# Recognising a Mixed-Charge Face: A Minibinder on Lymphocyte Antigen 86

The target is lymphocyte antigen 86 from Clupeoidei, the herring group of fishes; the sequence may cover one domain of it.

Target sequence: MALLFMSQAVLLFKATAEQVRWPEHVLCNSPNFQLSYVSCDPFQDVGLTLNPCPDLHSVQVNSSLSLVLNHSIEELYLSLDLIHGDQKPIHYDDSLCLSHLPRFTFCGRRKGELVNHDWPLKIKAIRYIKGQFNAEIRLVNQDGHQIACANVSLNKG

The binder is a minibinder of 82 residues.

Starting binder sequence: MIAELSPEQRRALIELLRERGRDDLADLFENNPEDDDPVGMIFEAFEELGEEVPDLDDPEFQEVLRRDLDDIMAVAREVRAR

Modelled complex:
């Protein structure tokens, strides 16, 4: 009994001691368009989907976000950095949730609650993008706590 | 995220862009009433004028795009706050 308990504890300790590296998630993988992401949040993965993958003939997609909140989101701020080579990143900010202006039904949710939200999008820009790009997308709440982080890789031929 | 604007909010965005001297951006939204992809609209505008469409990795175009998106989103935030 004691030896079995100690072996179980060692296995659990090893799992918790290793730095968690989230798997790469492939959103699109066609000959001319590769899109993938990895969570950059040390404490959780993030669920993103894109269905179908856009192409020159079909720019309409349903995107989705799934995550369980580690912190409340009375306010929620998006930060995106688009990166190409050694050039200065293109930075984009948006306020997704404000206490007086909740733009989404998930605004105001508390720690432990699920966010599962779908966006129907038309991404016409896909017709014109060419090259290799990376992006870092972060969500941050009213207290400066990170809610989600994703490193995105995009390659378009 | 222009798709979250009501039709009334979208009209207010167009007015405010004109008021701030960005008739070019206001025209994009006015001429594309169902479109919520401002990057796509900018690319299509070049194509429709018969101009050479710039590459997204061109640093001069990236600066234009950064400024245009900054102006659009600043106005969108103001319209949402009303």
């Amino acid at each position: 009994m004691a030896l079995l308990f100690m072996s179980q504890a060692v296995l659990l300790f090893k799992a918790t001691a290793e730095q968690v590296r989230w798997p790469e998630h492939v959103l699109c993988n066609s000959p001319n368009f590769q899109l993938s992401y990895v969570s950059c949040d040390p404490f959780q993965d993030v669920g993103l989907t894109l269905n179908p993958c856009p192409d020159l003939h079909s720019v309409q997609v349903n995107s989705s976000l799934s995550l369980v909140l580690n912190h409340s989101i009375e306010e929620l701020y998006l930060s995106l950095d688009l990166i190409h080579g050694d050039q200065k990143p293109i930075h984009y900010d948006d306020s997704l949730c404000l206490s007086h202006l909740p733009r989404f039904t998930f605004c105001g949710r508390r720690k432990g609650e699920l966010v599962n939200h779908d966006w129907p999008l038309k991404i016409k820009a896909i017709r014109y993008i060419k090259g290799q790009f990376n992006a870092e997308i972060r969500l941050v709440n009213q207290d400066g706590h990170q809610i989600a982080c994703a490193n995105v890789s995009l390659n378009k031929g | 995220m222009i798709a979250e604007l009501s039709p009334e909010q979208r009209r207010a965005l167009i007015e405010l862009l004109r008021e701030r001297g960005r008739d070019d951006l206001a025209d994009l939204f006015e001429n594309n009433p169902e479109d919520d992809d401002p990057v796509g609209m900018i690319f299509e505008a070049f194509e429709e004028l018969g101009e050479e469409v710039p590459d997204l990795d061109d640093p001069e175009f990236q600066e234009v795009l950064r400024r245009d998106l900054d102006d659009i989103m600043a106005v969108a935030r103001e319209v949402r706050a009303r």

The target's site combines strands and loops with a short helical stretch. At one end, the target's His84, Gln87, Ile90, Ile129 and Phe133 form a largely nonpolar area with polar edges. At the other, Tyr92, Asp93 and Asp94 lie near Leu101 and Arg103, so acidic and basic groups sit close together. Lys124, Ala125, Arg127 and Tyr128 add a basic, partly aromatic patch.

The starting binder meets this surface with its N-terminus, two loops and two helices. Its Glu4 pairs with the target's Arg103, and its Asp35 and Glu44 pair with Lys124. Its Leu56 rests on Ile129 and Phe133, while Arg80 lies over Leu101 and Arg103.

Each structure here is modelled, and each effect on binding is a computational judgement of the modelled interface, not a measurement. The template is the best design so far, beginning with the starting binder; a replacement enters it only when binding is predicted to improve.

## 1. p.Leu56Ile

Once p.Leu56Ile is made, the binder is predicted to grip the target about as tightly as the template does, so the template keeps Leu56. This loop residue lies against the target's Ile129 and Phe133; isoleucine keeps only the Phe133 contact. Nearby, the binder's Asp57 gains a hydrogen bond to His84 but leaves Phe133, and Gln62 leaves Ile90. The likely reason for the small effect is that both side chains are nonpolar and similar in size.

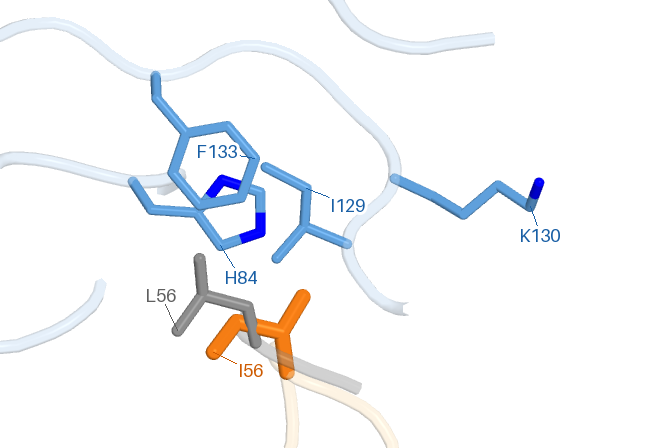
Close-up of p.Leu56Ile beside the target's His84, Ile129, Lys130 and Phe133, with the old side chain gray, the new one orange and the target blue. Only one of the repeated predictions is pictured each time, with dashes for its possible hydrogen bonds; some don't hold up in repeat predictions, and the text doesn't count them.

## 2. p.Met1Gln + p.Asp35Met

With p.Met1Gln + p.Asp35Met, the binder appears to bind the target far less tightly, by prediction, and the template is unchanged. In the template, Met1 touches the target's Leu96 and its backbone hydrogen-bonds to Tyr92, while Asp35 forms a salt bridge with Lys124. The model can't place either new side chain reliably, so there are no new contacts to interpret. Losing a negative charge opposite Lys124 may contribute, but the two replacements come together and their effects can't be separated.

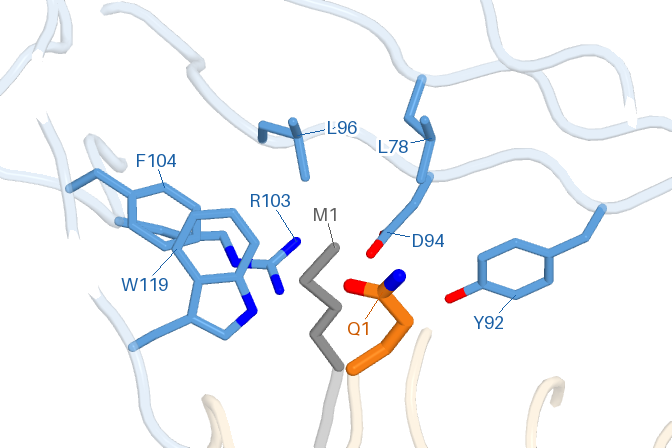
Close-up of p.Met1Gln beside the target's Leu78, Tyr92, Asp94, Leu96, Arg103, Phe104 and Trp119.

## 3. p.Asp57Glu

When you put p.Asp57Glu into the binder, predicted affinity for the target holds, and the template retains Asp57. In this loop, Asp57 lies against the target's His84 and Phe133, and its backbone hydrogen-bonds to Gln87. Glutamate keeps all of these contacts and also reaches Gly131. Elsewhere, the binder's Arg77 gains a salt bridge with Asp93. The even result probably reflects the shared negative charge of the two side chains.

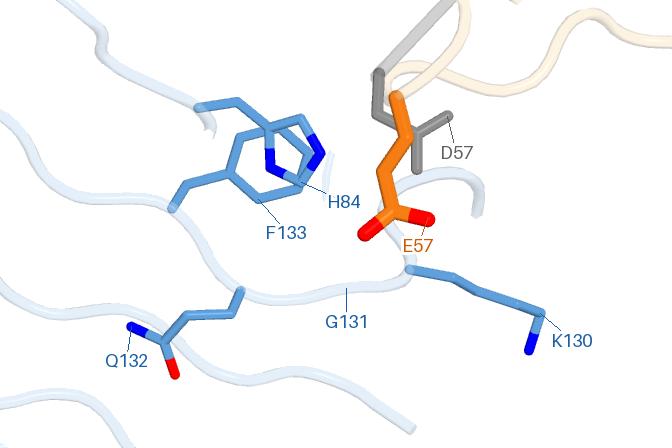
Close-up of p.Asp57Glu beside the target's His84, Lys130, Gly131, Gln132 and Phe133.

## 4. p.Glu4Gly

Owing to p.Glu4Gly, the modelled complex strengthens clearly, and glycine enters the template. This is surprising at the site itself: Glu4 had a salt bridge with the target's Arg103 and lay against Phe104, whereas Gly4 only brushes Arg103. Elsewhere, the binder's Arg66 gains a hydrogen bond to the backbone of Pro89, Arg77 a salt bridge with Asp93, and Met73 a contact with Asp93. Gln62 loses its hydrogen bond to Gln87, and Arg80 its contact with Arg103. The local contacts don't explain the gain; glycine's flexibility may let the N-terminal stretch settle differently.

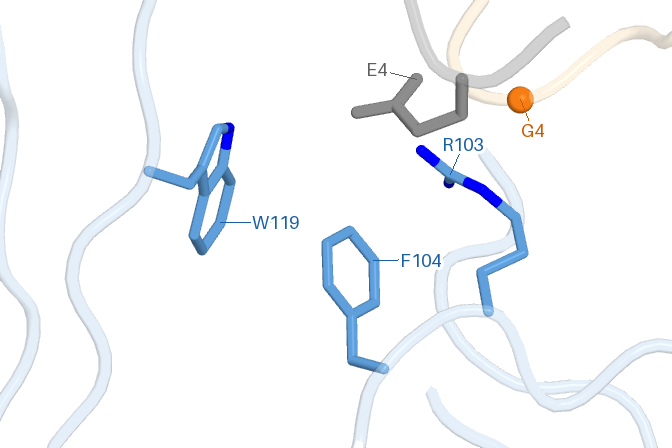
Close-up of p.Glu4Gly beside the target's Arg103, Phe104 and Trp119.

## 5. p.Ala3Met

Once the p.Ala3Met variant is considered, binding of the binder to the target is expected to increase clearly relative to the template, which now takes Met3. Ala3 merely grazes the target's Arg103; with methionine, the backbone at this position hydrogen-bonds to Arg103. In exchange, Met1 loses its backbone hydrogen bond to Tyr92, and Met73 leaves Asp93. Because the new bond comes from the backbone, it says little about the methionine side chain, whose larger nonpolar surface may still help.

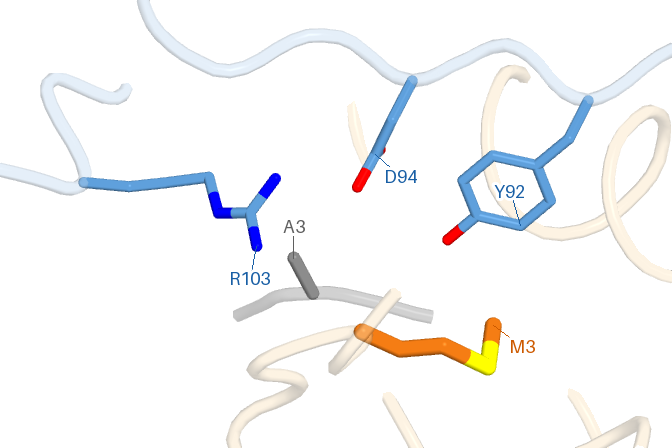
Close-up of p.Ala3Met beside the target's Tyr92, Asp94 and Arg103.

## 6. p.Gln9Glu

Once p.Gln9Glu is made, the binder is predicted to grip the target more tightly than the template does, by a clear margin, and Glu9 is carried forward. Position 9 lies on the binder's first helix at the edge of the interface, where either side chain only skims the target's Leu101. Elsewhere, Met73 again meets Asp93, and Arg80 again meets Arg103. The direct contacts explain little, though a negative charge may suit a neighbourhood that includes the target's Arg103.

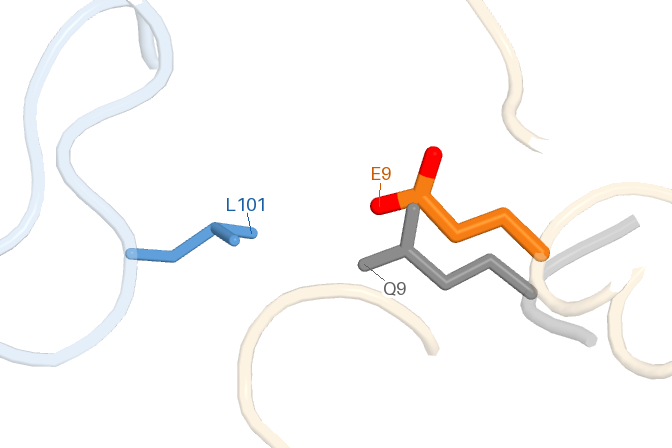
Close-up of p.Gln9Glu beside the target's Leu101.

## 7. p.Pro59Ser + p.Gln62Ala

With p.Pro59Ser + p.Gln62Ala, the binder appears to bind the target clearly more tightly in the model, and both replacements join the template. Both positions lie on helix 4. Pro59 rests on the target's Gln87, and Gln62 on Gln87 and Ile90; the new residues hardly meet Gln87. Around them, the binder's Leu56 gains a backbone hydrogen bond to Gln87, Asp57 a hydrogen bond to His84, and Phe43 a contact with Ile129. Asp35 leaves Lys124, Leu56 leaves Ile129, and Asp57 no longer lies against His84. Smaller side chains may give the adjoining loop room to adjust, but the pair can't be divided into separate effects.

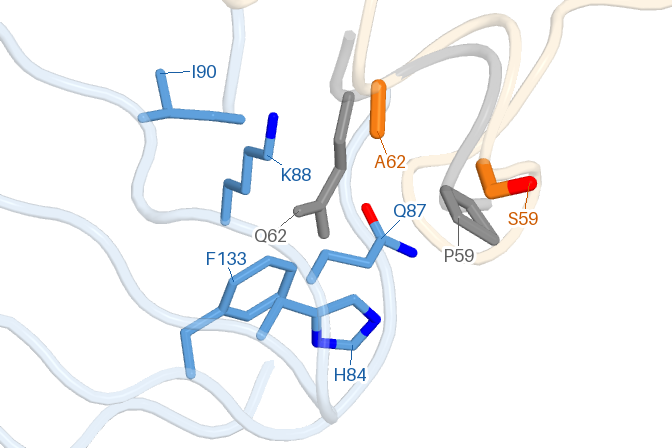
Close-up of p.Pro59Ser + p.Gln62Ala beside the target's His84, Gln87, Lys88, Ile90 and Phe133.

## 8. p.Arg80Met

When you put p.Arg80Met into the binder, predicted affinity for the target falls sharply, and the template keeps Arg80. Near the end of helix 4, this arginine forms a salt bridge with the target's Asp94, lies against Leu101 and Arg103, and hydrogen-bonds to His100 through its backbone. Met80 retains only the contact with Arg103. Although the change removes a like-charge approach to Arg103, it also removes the positive partner of Asp94, which is the likelier source of the loss.

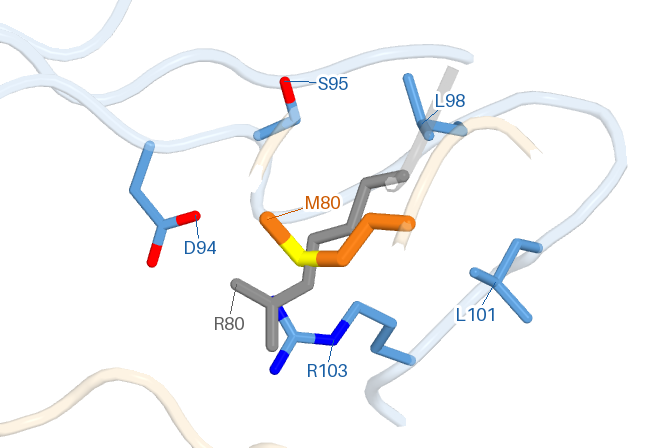
Close-up of p.Arg80Met beside the target's Asp94, Ser95, Leu98, Leu101 and Arg103.

## 9. p.Glu9Gln

Owing to p.Glu9Gln, the modelled complex weakens clearly, so Glu9 stays in the template. This reverses the sixth round's replacement in the present template. Again, both side chains only skim the target's Leu101. Elsewhere, the binder's Ile2 leaves Leu121, Arg66 leaves Ile90 and Met73 leaves Asp93, while Met1 gains a backbone-to-backbone hydrogen bond with Pro120 and Phe43 meets Ala125. Direct contact still doesn't account for the preference, but a favourable negative charge near Arg103 remains a plausible inference.

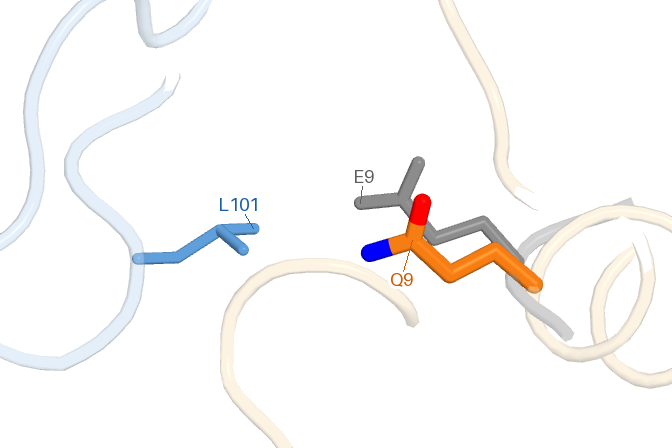
Close-up of p.Glu9Gln beside the target's Leu101.

## 10. p.Met73Arg

Once the p.Met73Arg variant is considered, binding of the binder to the target is expected to decrease greatly relative to the template, which retains Met73. On helix 4, Met73 lies against the target's Tyr92 and Asp93. Arginine keeps both contacts and adds a salt bridge with Asp93. Arg66 also gains hydrogen bonds to the backbones of Lys88 and Pro89, though it leaves Ile90, and Arg77 no longer lies against Asp93. These contacts don't explain so large a drop; a second arginine beside Asp93, already paired with Arg77, may simply be redundant.

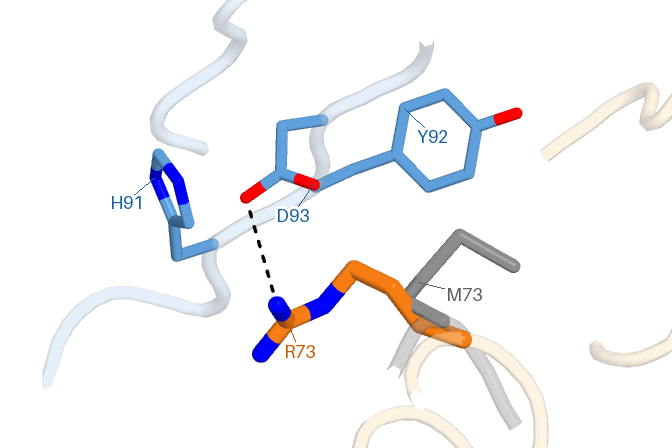
Close-up of p.Met73Arg beside the target's His91, Tyr92 and Asp93.

## 11. p.Asp37Tyr

Once p.Asp37Tyr is made, the binder is predicted to grip the target far more loosely than the template does, and Asp37 remains. In its loop, Asp37 lies against the target's Lys124, and its side chain hydrogen-bonds to that residue's backbone. Tyr37 instead meets Leu121 and Lys122, and the whole binding pose shifts. Ile2, Leu56 and Arg66 each lose a contact as well. A bulky aromatic ring is probably a poor substitute for a small acid beside a lysine.

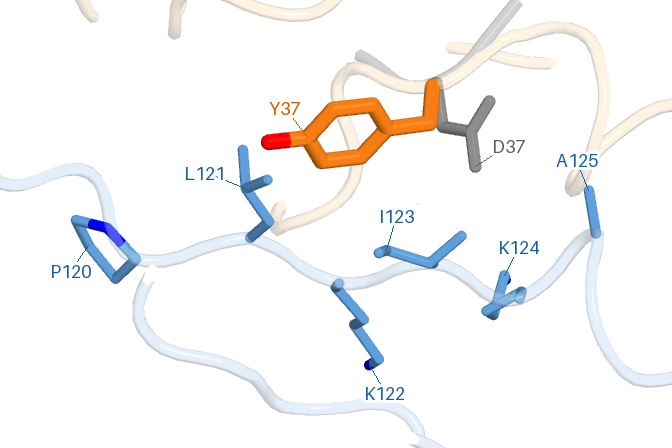
Close-up of p.Asp37Tyr beside the target's Pro120, Leu121, Lys122, Ile123, Lys124 and Ala125.

## 12. p.Arg80Glu

With p.Arg80Glu, the binder appears to bind the target far less tightly in the model, and Arg80 stays. Glu80 keeps the contact with the target's Leu101 and the backbone hydrogen bond to His100, and it gains a salt bridge with Arg103. However, it sets a negative charge close to Asp94, where the arginine had a salt bridge. Elsewhere, Glu9 pairs with Arg103, but Met3 loses its backbone bond to that residue. The likely cost is repulsion from Asp94, which the new pairing with Arg103 doesn't offset.

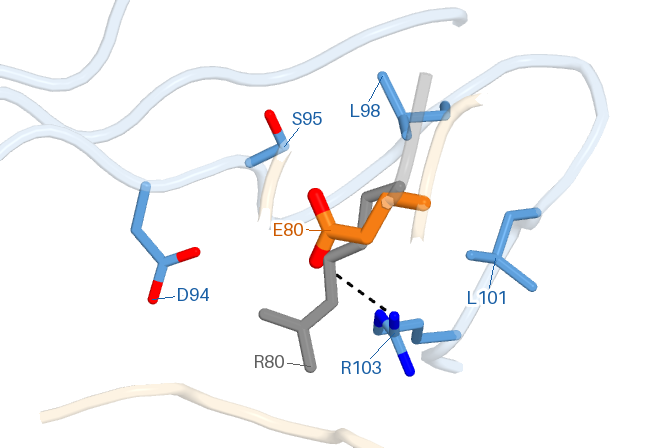
Close-up of p.Arg80Glu beside the target's Asp94, Ser95, Leu98, Leu101 and Arg103.

## 13. p.Glu44Asp

When you put p.Glu44Asp into the binder, predicted affinity for the target holds, and the template keeps Glu44. On helix 3, Glu44 forms a salt bridge with the target's Lys124 and lies against Lys124 and Tyr128. Aspartate keeps the salt bridge, adds one with Arg127 and hydrogen-bonds to Tyr128, while the binder's Val39 leaves Ala125. Either acid can probably satisfy this basic patch.

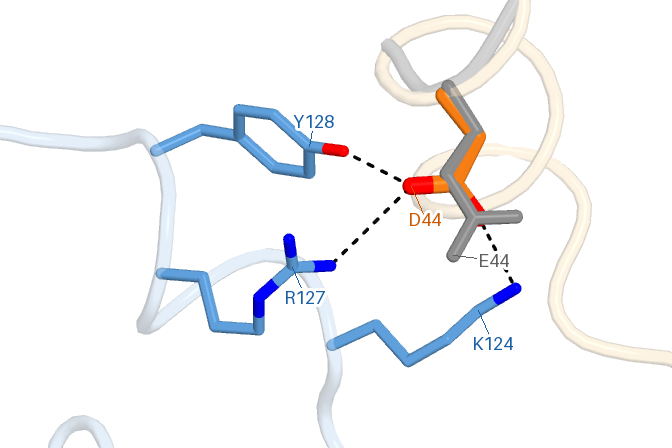
Close-up of p.Glu44Asp beside the target's Lys124, Arg127 and Tyr128.

## 14. p.Asp57Leu

Owing to p.Asp57Leu, the modelled complex weakens clearly, and Asp57 is retained. Asp57 now hydrogen-bonds to the target's His84. Leucine can only lie against that histidine, although its backbone gains a hydrogen bond to Gln87. The binder's Arg66 gains bonds to the backbones of Lys88 and Pro89 but leaves Ile90. A nonpolar side chain can't replace the polar link to His84, which may explain the loss.

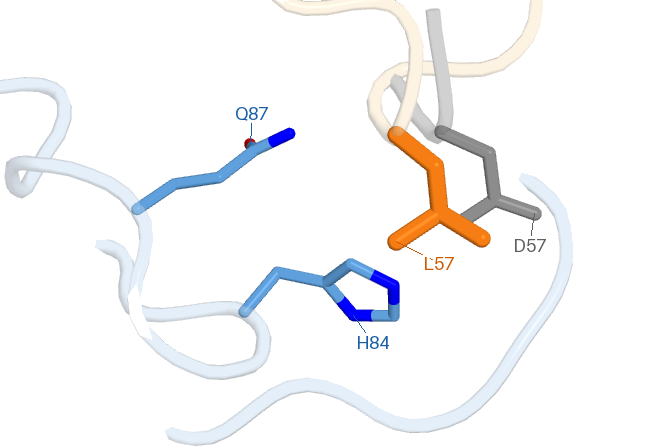
Close-up of p.Asp57Leu beside the target's His84 and Gln87.

## 15. p.Glu47Asp

Once the p.Glu47Asp variant is considered, binding of the binder to the target is expected to stay level with the template, where Glu47 remains. This helix 3 residue hydrogen-bonds to the target's Tyr128 and lies against it, and aspartate does both. The only listed loss is the contact between the binder's Val39 and Ala125. The shared acidic group probably matters more here than the difference in length.

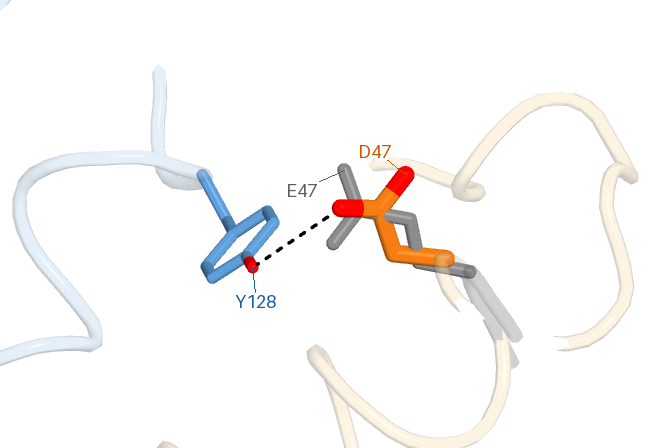
Close-up of p.Glu47Asp beside the target's Tyr128.

## 16. p.Leu56Thr

Once p.Leu56Thr is made, the binder is predicted to grip the target far more loosely than the template does, so Leu56 stays. Leu56 lies against the target's Ile90 and Phe133, and its backbone hydrogen-bonds to Gln87. Threonine keeps the backbone bond but exchanges the side-chain contacts for one with Ile129. Phe43 also leaves Ile129, and Met73 leaves Asp93. A smaller, more polar side chain probably suits this nonpolar spot poorly.

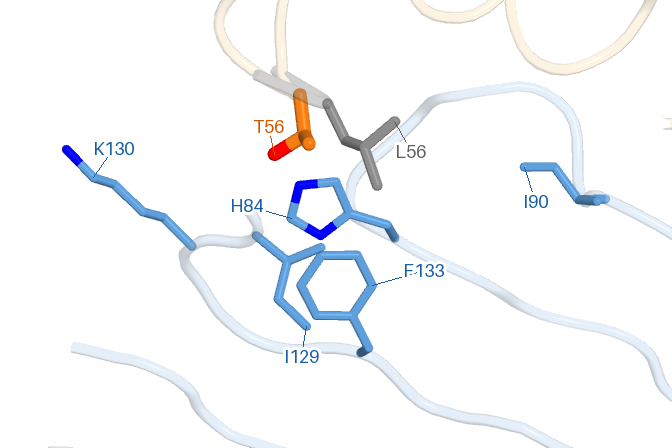
Close-up of p.Leu56Thr beside the target's His84, Ile90, Ile129, Lys130 and Phe133.

## 17. p.Arg82Glu

With p.Arg82Glu, the binder appears to bind the target just as tightly in the model, and the template keeps Arg82. At the binder's last residue, the arginine's backbone hydrogen-bonds to the target's His100. Glutamate loses that bond and hardly meets His100, while Met1 gains a backbone-to-backbone bond with Pro120. The chain end probably contributes little through its side chain.

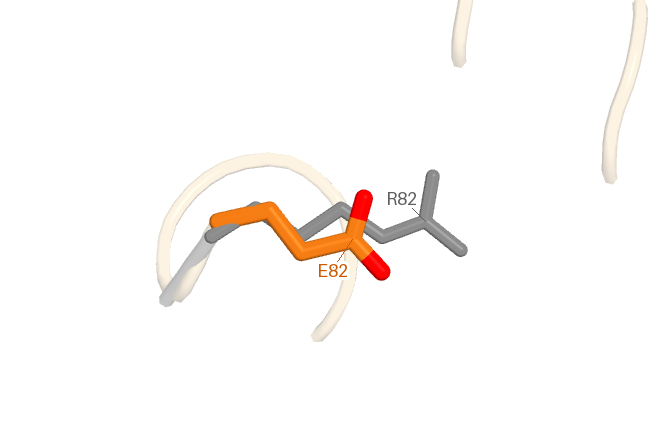
Close-up of p.Arg82Glu, where no target residue is close enough to be drawn.

## The resulting binder

The best design is the template set in the seventh round. It carries p.Ala3Met + p.Glu4Gly + p.Gln9Glu + p.Pro59Ser + p.Gln62Ala and is predicted to bind far better than the starting binder.

Final binder sequence: MIMGLSPEERRALIELLRERGRDDLADLFENNPEDDDPVGMIFEAFEELGEEVPDLDDSEFAEVLRRDLDDIMAVAREVRAR

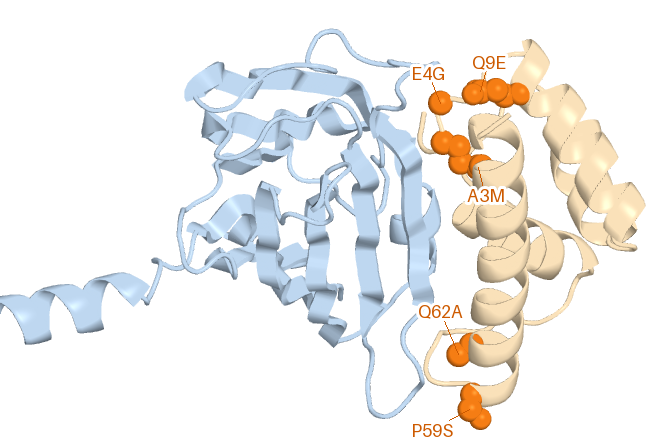
The whole final complex, with the target pale blue, the binder pale orange and the side chains that differ from the start shown as orange spheres.

## What this target wants from a binder

The predictions favor a binder that matches charge locally. Arg80 is the clearest case: it sits opposite the target's Asp94, and both a neutral and an acidic replacement are predicted to be very costly. Arg77 pairs with Asp93 in the final model, but no round tests it.

Beside the target's Lys124 and Tyr128, the predictions favor acids. Positions 44 and 47 accept either glutamate or aspartate, while Asp37 shouldn't give way to tyrosine. Asp35 also pairs with Lys124, but its only test was shared with Met1, so its own importance remains open.

Near the target's Ile90 and Phe133, position 56 calls for a nonpolar side chain: leucine and isoleucine score alike, and threonine is predicted to be much worse. Next to it, position 57 favors an acid over leucine. Met73 is best left as it is, since arginine is predicted to do badly there despite an added salt bridge.

At the binder's N-terminal end, the predictions favor Met3, Gly4 and Glu9, though their direct contacts only partly explain why. Ser59 and Ala62 are favored as a pair, with no evidence for either alone. Position 82 appears tolerant. The broader caution is that an added salt bridge doesn't guarantee a better prediction, so each new contact should be weighed against what the rest of the interface loses.